Designing a minibinder for a Streptococcus DNA cytosine methyltransferase

The target is a DNA cytosine methyltransferase from Streptococcus.

Target sequence: MTEREFMRYIDLFAGSGGLSLGLYNAGLHGIFAIEKNKDAFSTLKYNLIERRNHFSWPNWLEMKNWDINELLEVHSKKLATLNGSVDLVVGGPPCQGFSMAGKRKNDDIRNQLMHSYIEFIKLVQPTMLF

Starting binder: MSKREKLREELEEAFRRAEEEGPDYAIYLLKGNRVIAYLYANDGSSDYRKRMAEDPEFARRVVALMLELFEEYRR

Predicted starting complex, target first:
Amino acid sequence: MTEREFMRYIDLFAGSGGLSLGLYNAGLHGIFAIEKNKDAFSTLKYNLIERRNHFSWPNWLEMKNWDINELLEVHSKKLATLNGSVDLVVGGPPCQGFSMAGKRKNDDIRNQLMHSYIEFIKLVQPTMLF
Amino acid sequence: MSKREKLREELEEAFRRAEEEGPDYAIYLLKGNRVIAYLYANDGSSDYRKRMAEDPEFARRVVALMLELFEEYRR
């Protein structure tokens, strides 16, 4: 970590921001967070952006709830410019704890999210995933 | 298969194996189109997201694990 004293991260399935709050308390620097649920994003924004100014938040990214598929459609080129500058991507779709949904719809949704997650990783090229 | 498909296969395999093994959480180290290292944790954290939010010592330990993995494999 000679060039950087803090890891910089993106939280892709951020929810209300609990994981990002933990990373903030551990000293990591947030770049931005993606959550499609409007209410969950509003909670995250209040706690980590408005109160903490935790995320540097790129000029090109509207500060709102985002569906990851829409993000990829709209900003794939800008995401590619982050290549090599992101240490960590957290909050990926291989979820612990709720993989027991067991329905065919849930399997299709998981496959779609996995595809989008992998596309994001291919563009950004983070060093680590959590 | 293309290099893009290689990374997809690498990640899909890594995530499938994690689901089979059932760790509480996992950390992966990437280089290029490959997963070059991973670490599984089985510390009884059935809801690691909540624990990250509520337990700063846990969050610091998780970050320490990330740094250890990075240092072990950056050579």

All structures and binding outcomes here are computed predictions, with no affinity measurements behind them.

Problem 1. What happens when the starting binder changes leucine 11 to phenylalanine, leucine 29 to tryptophan and methionine 52 to glutamate?

Solution. Predicted affinity falls sharply, and the start remains the running best. The old side chains met largely nonpolar surfaces, with Met52 in helix 2 against target Leu19, Gly22 and Leu23. A charge probably suits that patch poorly, but the candidate cannot be placed reliably.

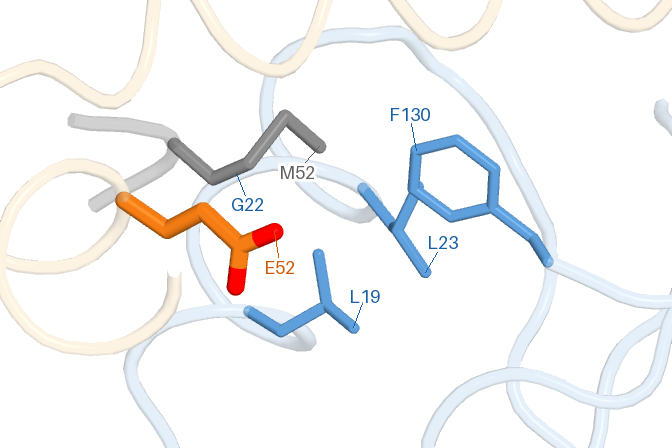
Methionine 52 to glutamate near target Leu19 and Leu23, with the old side chain gray, the new orange and target residues blue. Only one of the repeated predictions is pictured each time, with dashes for its possible hydrogen bonds; only those that persist from model to model count as bonds in the text.

Problem 2. How does the binder fare with arginine 4 to aspartate, glycine 32 to arginine and phenylalanine 70 to serine?

Solution. It is predicted to bind far more weakly. Arg4 rested against target Lys122, and Phe70 in helix 3 against target Thr127. Shorter polar replacements may forfeit that packing, though their placement is uncertain.

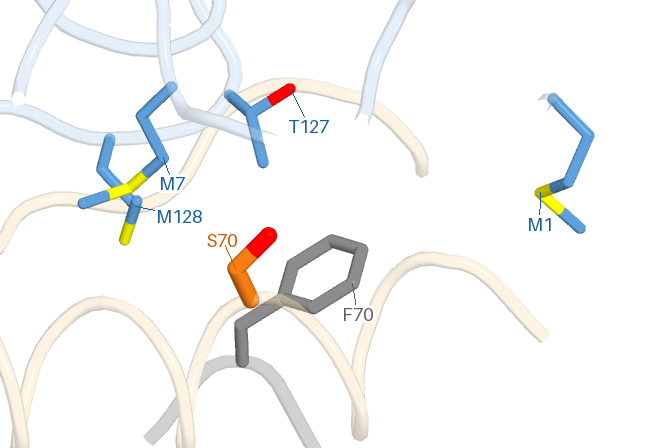
Phenylalanine 70 to serine near target Thr127 and Met128.

Problem 3. What follows from glutamate 19 to glutamine, tyrosine 25 to valine and leucine 30 to serine?

Solution. The set is expected to hurt badly, and no dependable complex emerges. In strand 1, Tyr25 and Leu30 covered target Phe130 and Leu129 respectively, so smaller side chains may leave these greasy residues exposed.

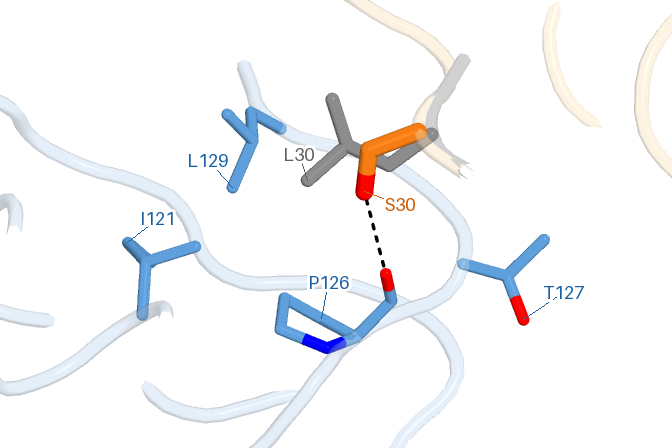
Leucine 30 to serine near target Thr127 and Leu129.

Problem 4. What comes of arginine 4 to serine, arginine 8 to threonine and alanine 53 to glycine?

Solution. Predicted affinity rises, and this candidate becomes the running best. In helix 1, Ser4 and Thr8 both hydrogen-bond to target Lys122, while Arg8's bond to target His115 goes. Hydroxyls plausibly suit a lysine better than positive charges do. Gly53 adds a backbone hydrogen bond with target Gly18, so no single substitution can take the credit.

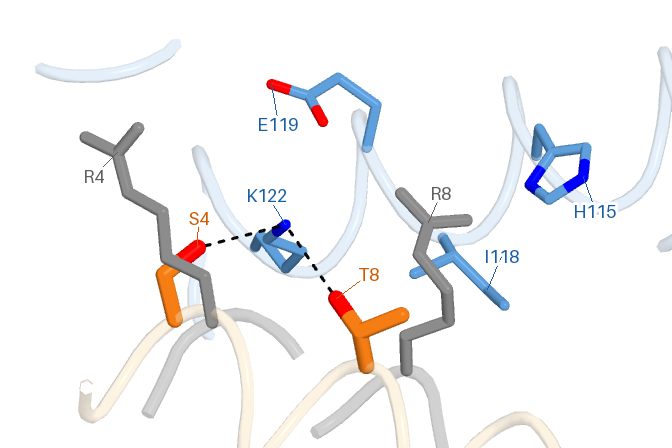
Arginine 8 to threonine and arginine 4 to serine near target Ile118 and Lys122.

Problem 5. Do lysine 6 to arginine, glutamate 12 to leucine and alanine 41 to valine help or hurt?

Solution. They are expected to help, and all are carried forward. Glu12 only grazed the target, whereas Leu12 settles against target Ile118, probably extending helix 1's nonpolar face. Positions 6 and 41 make no lasting contact, though indirect effects are possible. Binder Asn33 also gains a hydrogen bond to target Gln125.

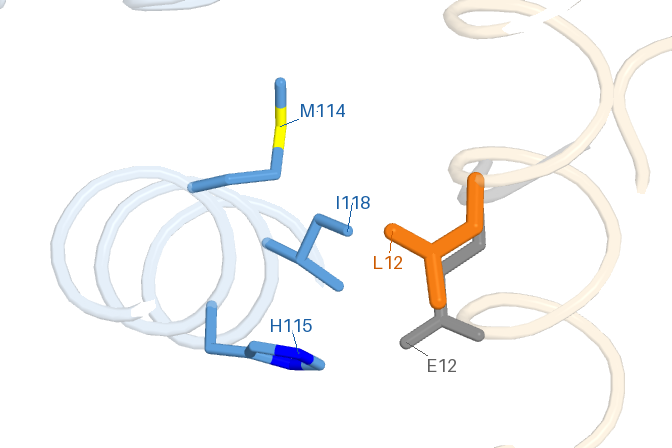
Glutamate 12 to leucine near target His115 and Ile118.

Problem 6. What about tyrosine 28 to phenylalanine, arginine 49 to alanine and methionine 52 to phenylalanine?

Solution. Predicted affinity falls. Both phenylalanines preserve the earlier contacts, but Ala49 in helix 2 loses a salt bridge to target Asp11 and hydrogen bonds to the target backbone at Phe13 and Gly91. That polar loss is a likely cause.

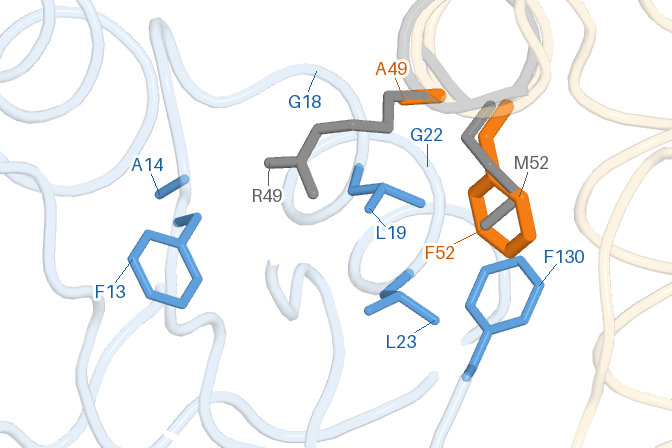
Methionine 52 to phenylalanine and arginine 49 to alanine near target Phe13, Leu19 and Phe130.

Problem 7. How do serine 4 to valine, methionine 52 to arginine and valine 63 to proline perform?

Solution. Much weaker binding is predicted. Arg52 reaches target Asp11 but leaves target Leu23 and Phe130, and Val4 loses the hydrogen bond to target Lys122. Proline, lacking a backbone hydrogen-bond donor, may also distort helix 3.

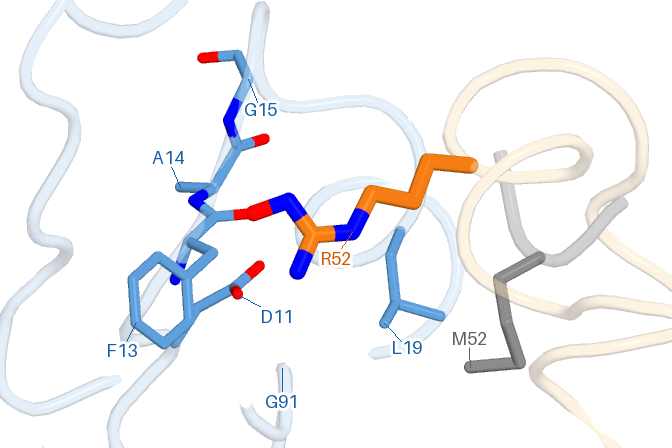
Methionine 52 to arginine near target Asp11 and Leu19, with the old binder laid onto the new pose.

Problem 8. What is the effect of glutamate 19 to arginine, valine 62 to threonine and phenylalanine 70 to leucine?

Solution. Predicted affinity is about level, so the running best stands. Arg19 trades a hydrogen bond to target Ser99 for contact with target Cys95. Thr62, shaped like valine, still meets target Phe130, and Leu70 retains target Met128, which may explain the tolerance.

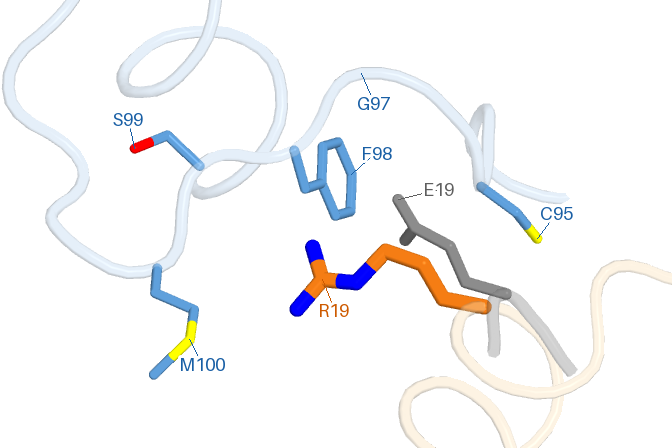
Glutamate 19 to arginine near target Cys95, Phe98 and Ser99.

Problem 9. What happens with serine 4 to tyrosine, tyrosine 28 to methionine and phenylalanine 70 to valine?

Solution. Predicted affinity falls steeply. Met28 keeps the backbone pairing with target Leu129 but loses the ring's packing there, and Val70 no longer reaches target Thr127. Backbone pairing seems to need side-chain support.

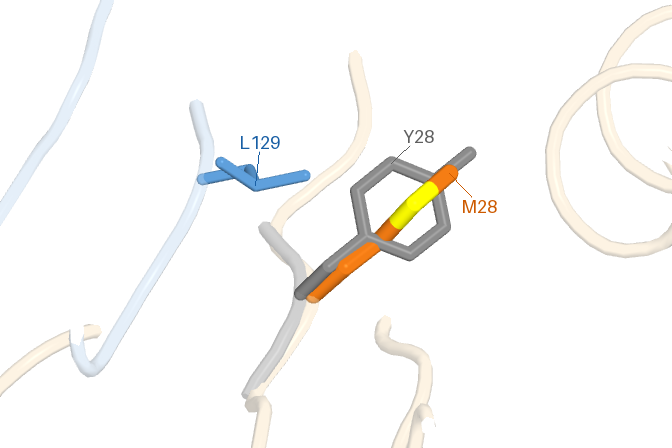
Tyrosine 28 to methionine beside target Leu129.

Problem 10. Where do tyrosine 25 to phenylalanine, glycine 53 to lysine and methionine 66 to tyrosine lead?

Solution. Together they are expected to hurt greatly. Phe25 still meets target Phe130, but Lys53 loses the backbone bond with target Gly18. Tyr66 bonds to the backbone of target Asp87 while leaving target Phe130, perhaps fitting less well than flexible methionine.

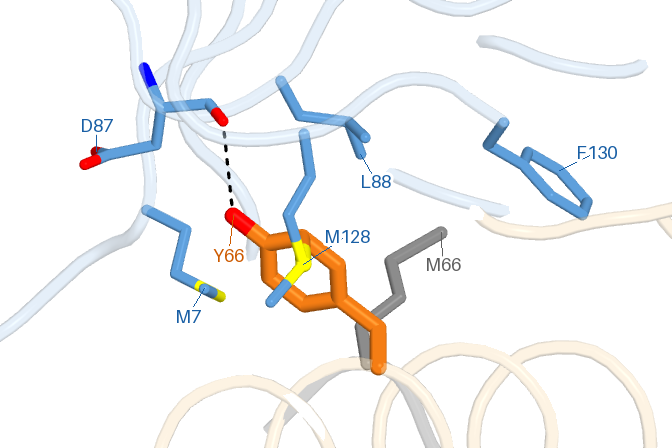
Methionine 66 to tyrosine near target Asp87, Met128 and Phe130.

Problem 11. What results from leucine 67 to valine, phenylalanine 70 to leucine and tyrosine 73 to asparagine, all in helix 3?

Solution. This candidate is predicted to bind more tightly and becomes the running best. Val67 loses target Met7, Leu70 only brushes target Thr127, and position 73 still has no stable partner. Binder Leu69 takes over from Leu29 against target Met128, but the contacts do not explain the gain.

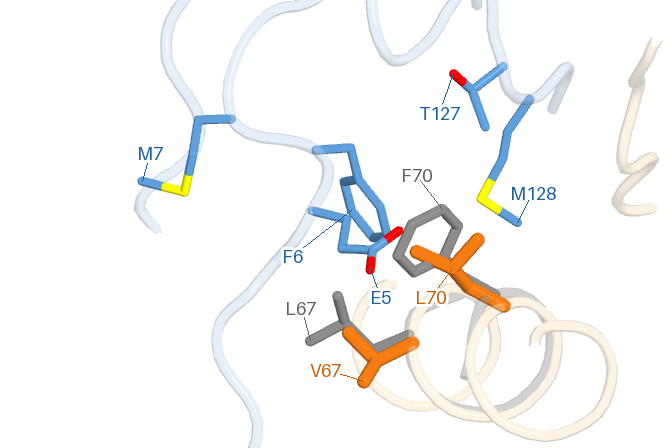
Phenylalanine 70 to leucine and leucine 67 to valine near target Met7, Thr127 and Met128.

Problem 12. How does a candidate with leucine 7 to serine, phenylalanine 15 to tyrosine and arginine 60 to phenylalanine compare?

Solution. Its predicted affinity falls. In helix 1, Ser7 hardly reaches target Lys122, and Tyr15 gains target Cys95 but loses target Pro93, Tyr117 and Leu129. The added hydroxyl may be unwelcome in that nonpolar pocket. Phe60 keeps contact with target Ala26.

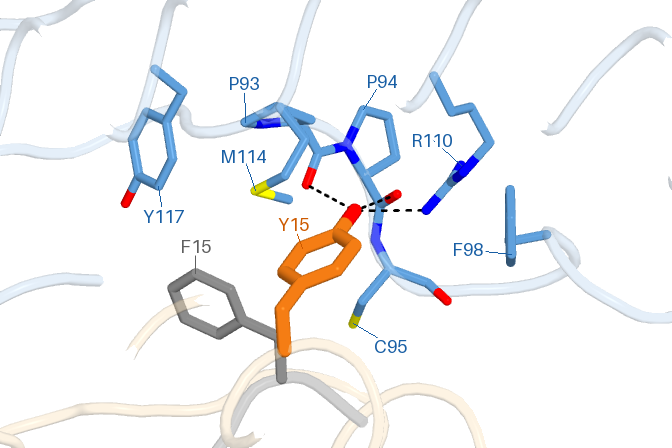
Phenylalanine 15 to tyrosine near target Pro93, Met114 and Tyr117.

Problem 13. What do tyrosine 25 to isoleucine, arginine 49 to tyrosine and leucine 70 to lysine do?

Solution. Binding is predicted to be far weaker. Ile25 still touches target Phe130, but Tyr49 loses the hydrogen bond to target Gly91, and Lys70 brings a charge near target Met128 without a firm partner. Any of the three could contribute.

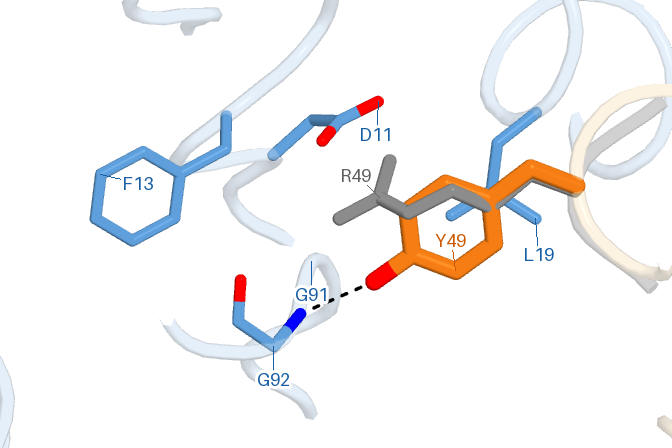
Arginine 49 to tyrosine near target Asp11, Leu19 and Gly91.

Problem 14. What comes of leucine 12 to isoleucine, alanine 26 to histidine and arginine 60 to serine?

Solution. Predicted affinity hardly moves, and the running best stays. Ile12 preserves the packing against target Ile118, and binder position 26 remains peripheral. Ser60 lets go of target Ala26, suggesting that this contact matters little.

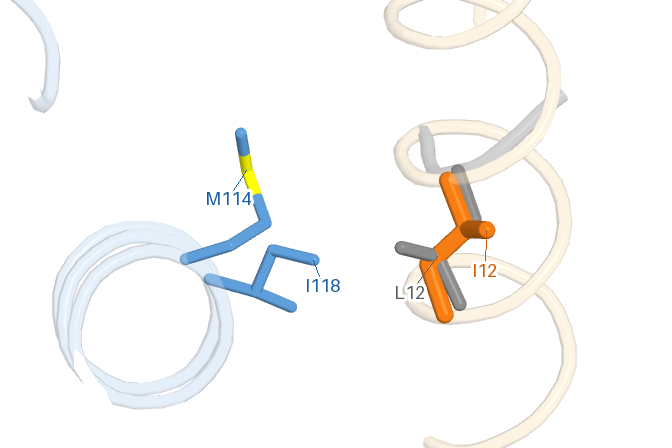
Leucine 12 to isoleucine near target Met114 and Ile118.

Problem 15. What if leucine 12 to isoleucine accompanies arginine 49 to tyrosine and valine 62 to proline?

Solution. The combination is expected to hurt. Ile12 again meets target Ile118, while Tyr49 bonds to the target backbone at Ala14 instead of Gly91. Pro62 still touches target Phe130 but may strain helix 3, and binder Met52 and Leu69 lose target Phe130 and Met128 respectively.

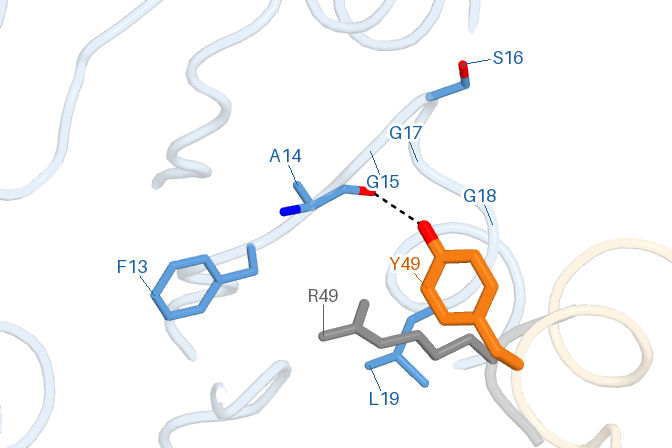
Arginine 49 to tyrosine near target Ala14 and Leu19.

Problem 16. How does the binder respond to leucine 29 to alanine, leucine 30 to alanine and leucine 70 to alanine?

Solution. Predicted affinity falls a long way. Ala30 keeps its backbone bond, but positions 29 and 30 give up their packing against target Thr127 and Leu129, presumably because methyl groups are too short. Position 70 stays marginal.

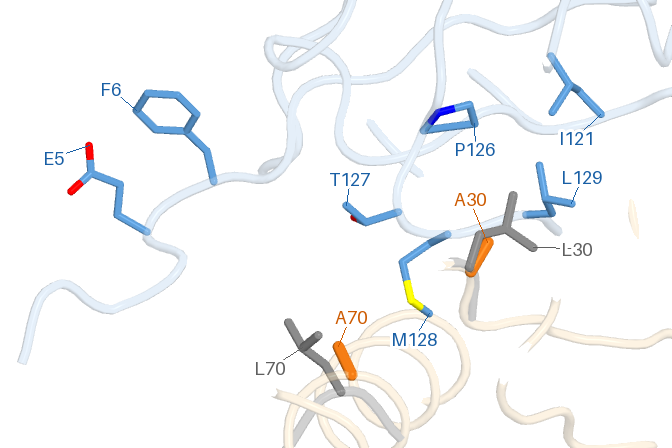
Leucine 30 to alanine and leucine 70 to alanine near target Thr127, Met128 and Leu129.

Problem 17. What follows from methionine 52 to leucine, arginine 60 to histidine and leucine 70 to phenylalanine?

Solution. The candidate is predicted to bind more weakly. His60 keeps target Ala26 and Phe70 regains target Thr127, but Leu52 loses target Gly22 and Leu23. Branched leucine may lack methionine's reach.

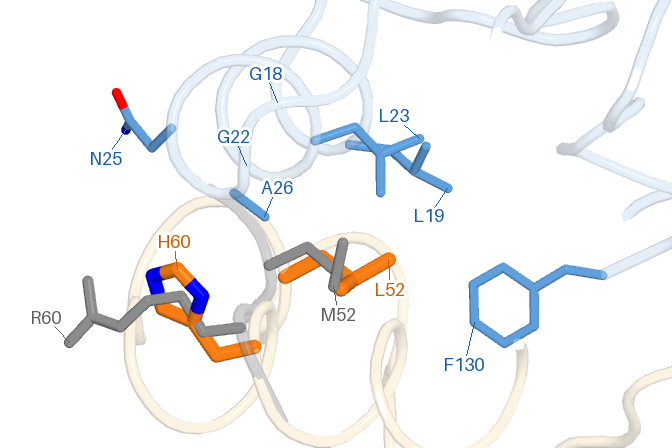
Methionine 52 to leucine and arginine 60 to histidine near target Gly22, Leu23 and Ala26.

Problem 18. Do threonine 8 to isoleucine, leucine 11 to phenylalanine and leucine 12 to phenylalanine help or hurt?

Solution. They are expected to hurt. Phe11 keeps the same partners and Phe12 spreads onto target Asn111, Met114 and His115, but Ile8 loses the hydrogen bond to target Lys122. That loss, or crowding by the rings, may outweigh the wider contact.

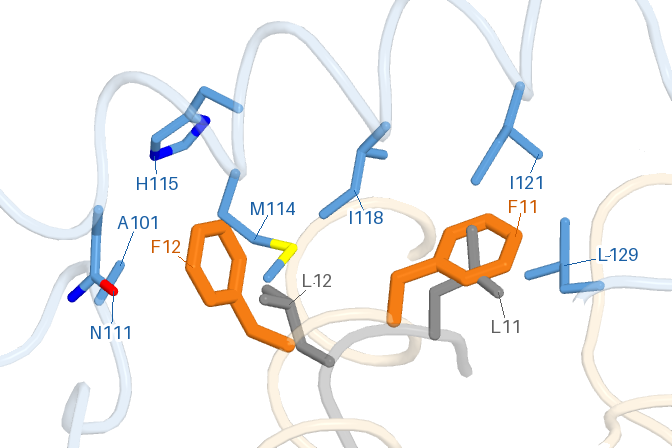
Leucine 12 to phenylalanine and leucine 11 to phenylalanine near target Met114, Ile118 and Ile121.

The overall best is candidate 11, which also carries the substitutions of candidates 4 and 5. It is predicted to bind far more tightly than the start, through a confidently modelled interface.

Final binder: MSKSERLTEELLEAFRRAEEEGPDYAIYLLKGNRVIAYLYVNDGSSDYRKRMGEDPEFARRVVALMVELLEENRR

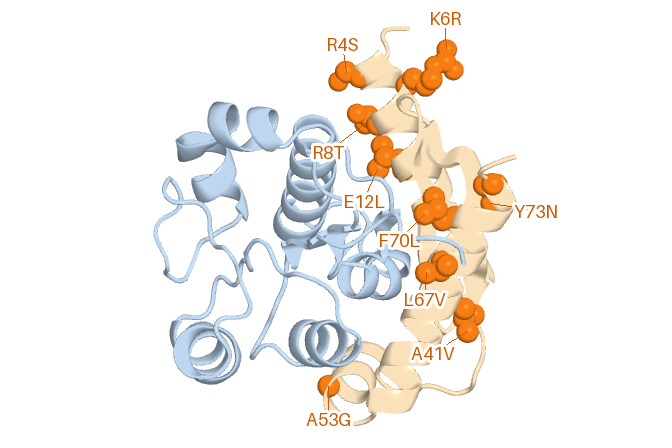
The final complex, with the target pale blue, the binder pale orange and side chains that differ from the start as orange spheres.

What does this target want? Because substitutions came in groups, each preference is an inference. The predictions favor a binder strand whose positions 28 and 30 pair with the target backbone at Leu129 and Thr127, supported by the large side chains of Tyr25, Tyr28, Leu29 and Leu30. In helix 1, they favor small hydroxyl residues at 4 and 8 beside target Lys122, aliphatic residues at 11 and 12 against target Ile118, and phenylalanine at 15.

In helices 2 and 3, they favor arginine at 49 for polar contacts, glycine at 53 beside target Gly18, and flexible methionines at 52 and 66 around target Phe130. Position 60 appears more forgiving. They disfavor charge at 52, proline within helix 3, trimming the strand's side chains, and adding bulk at the cost of a hydrogen bond.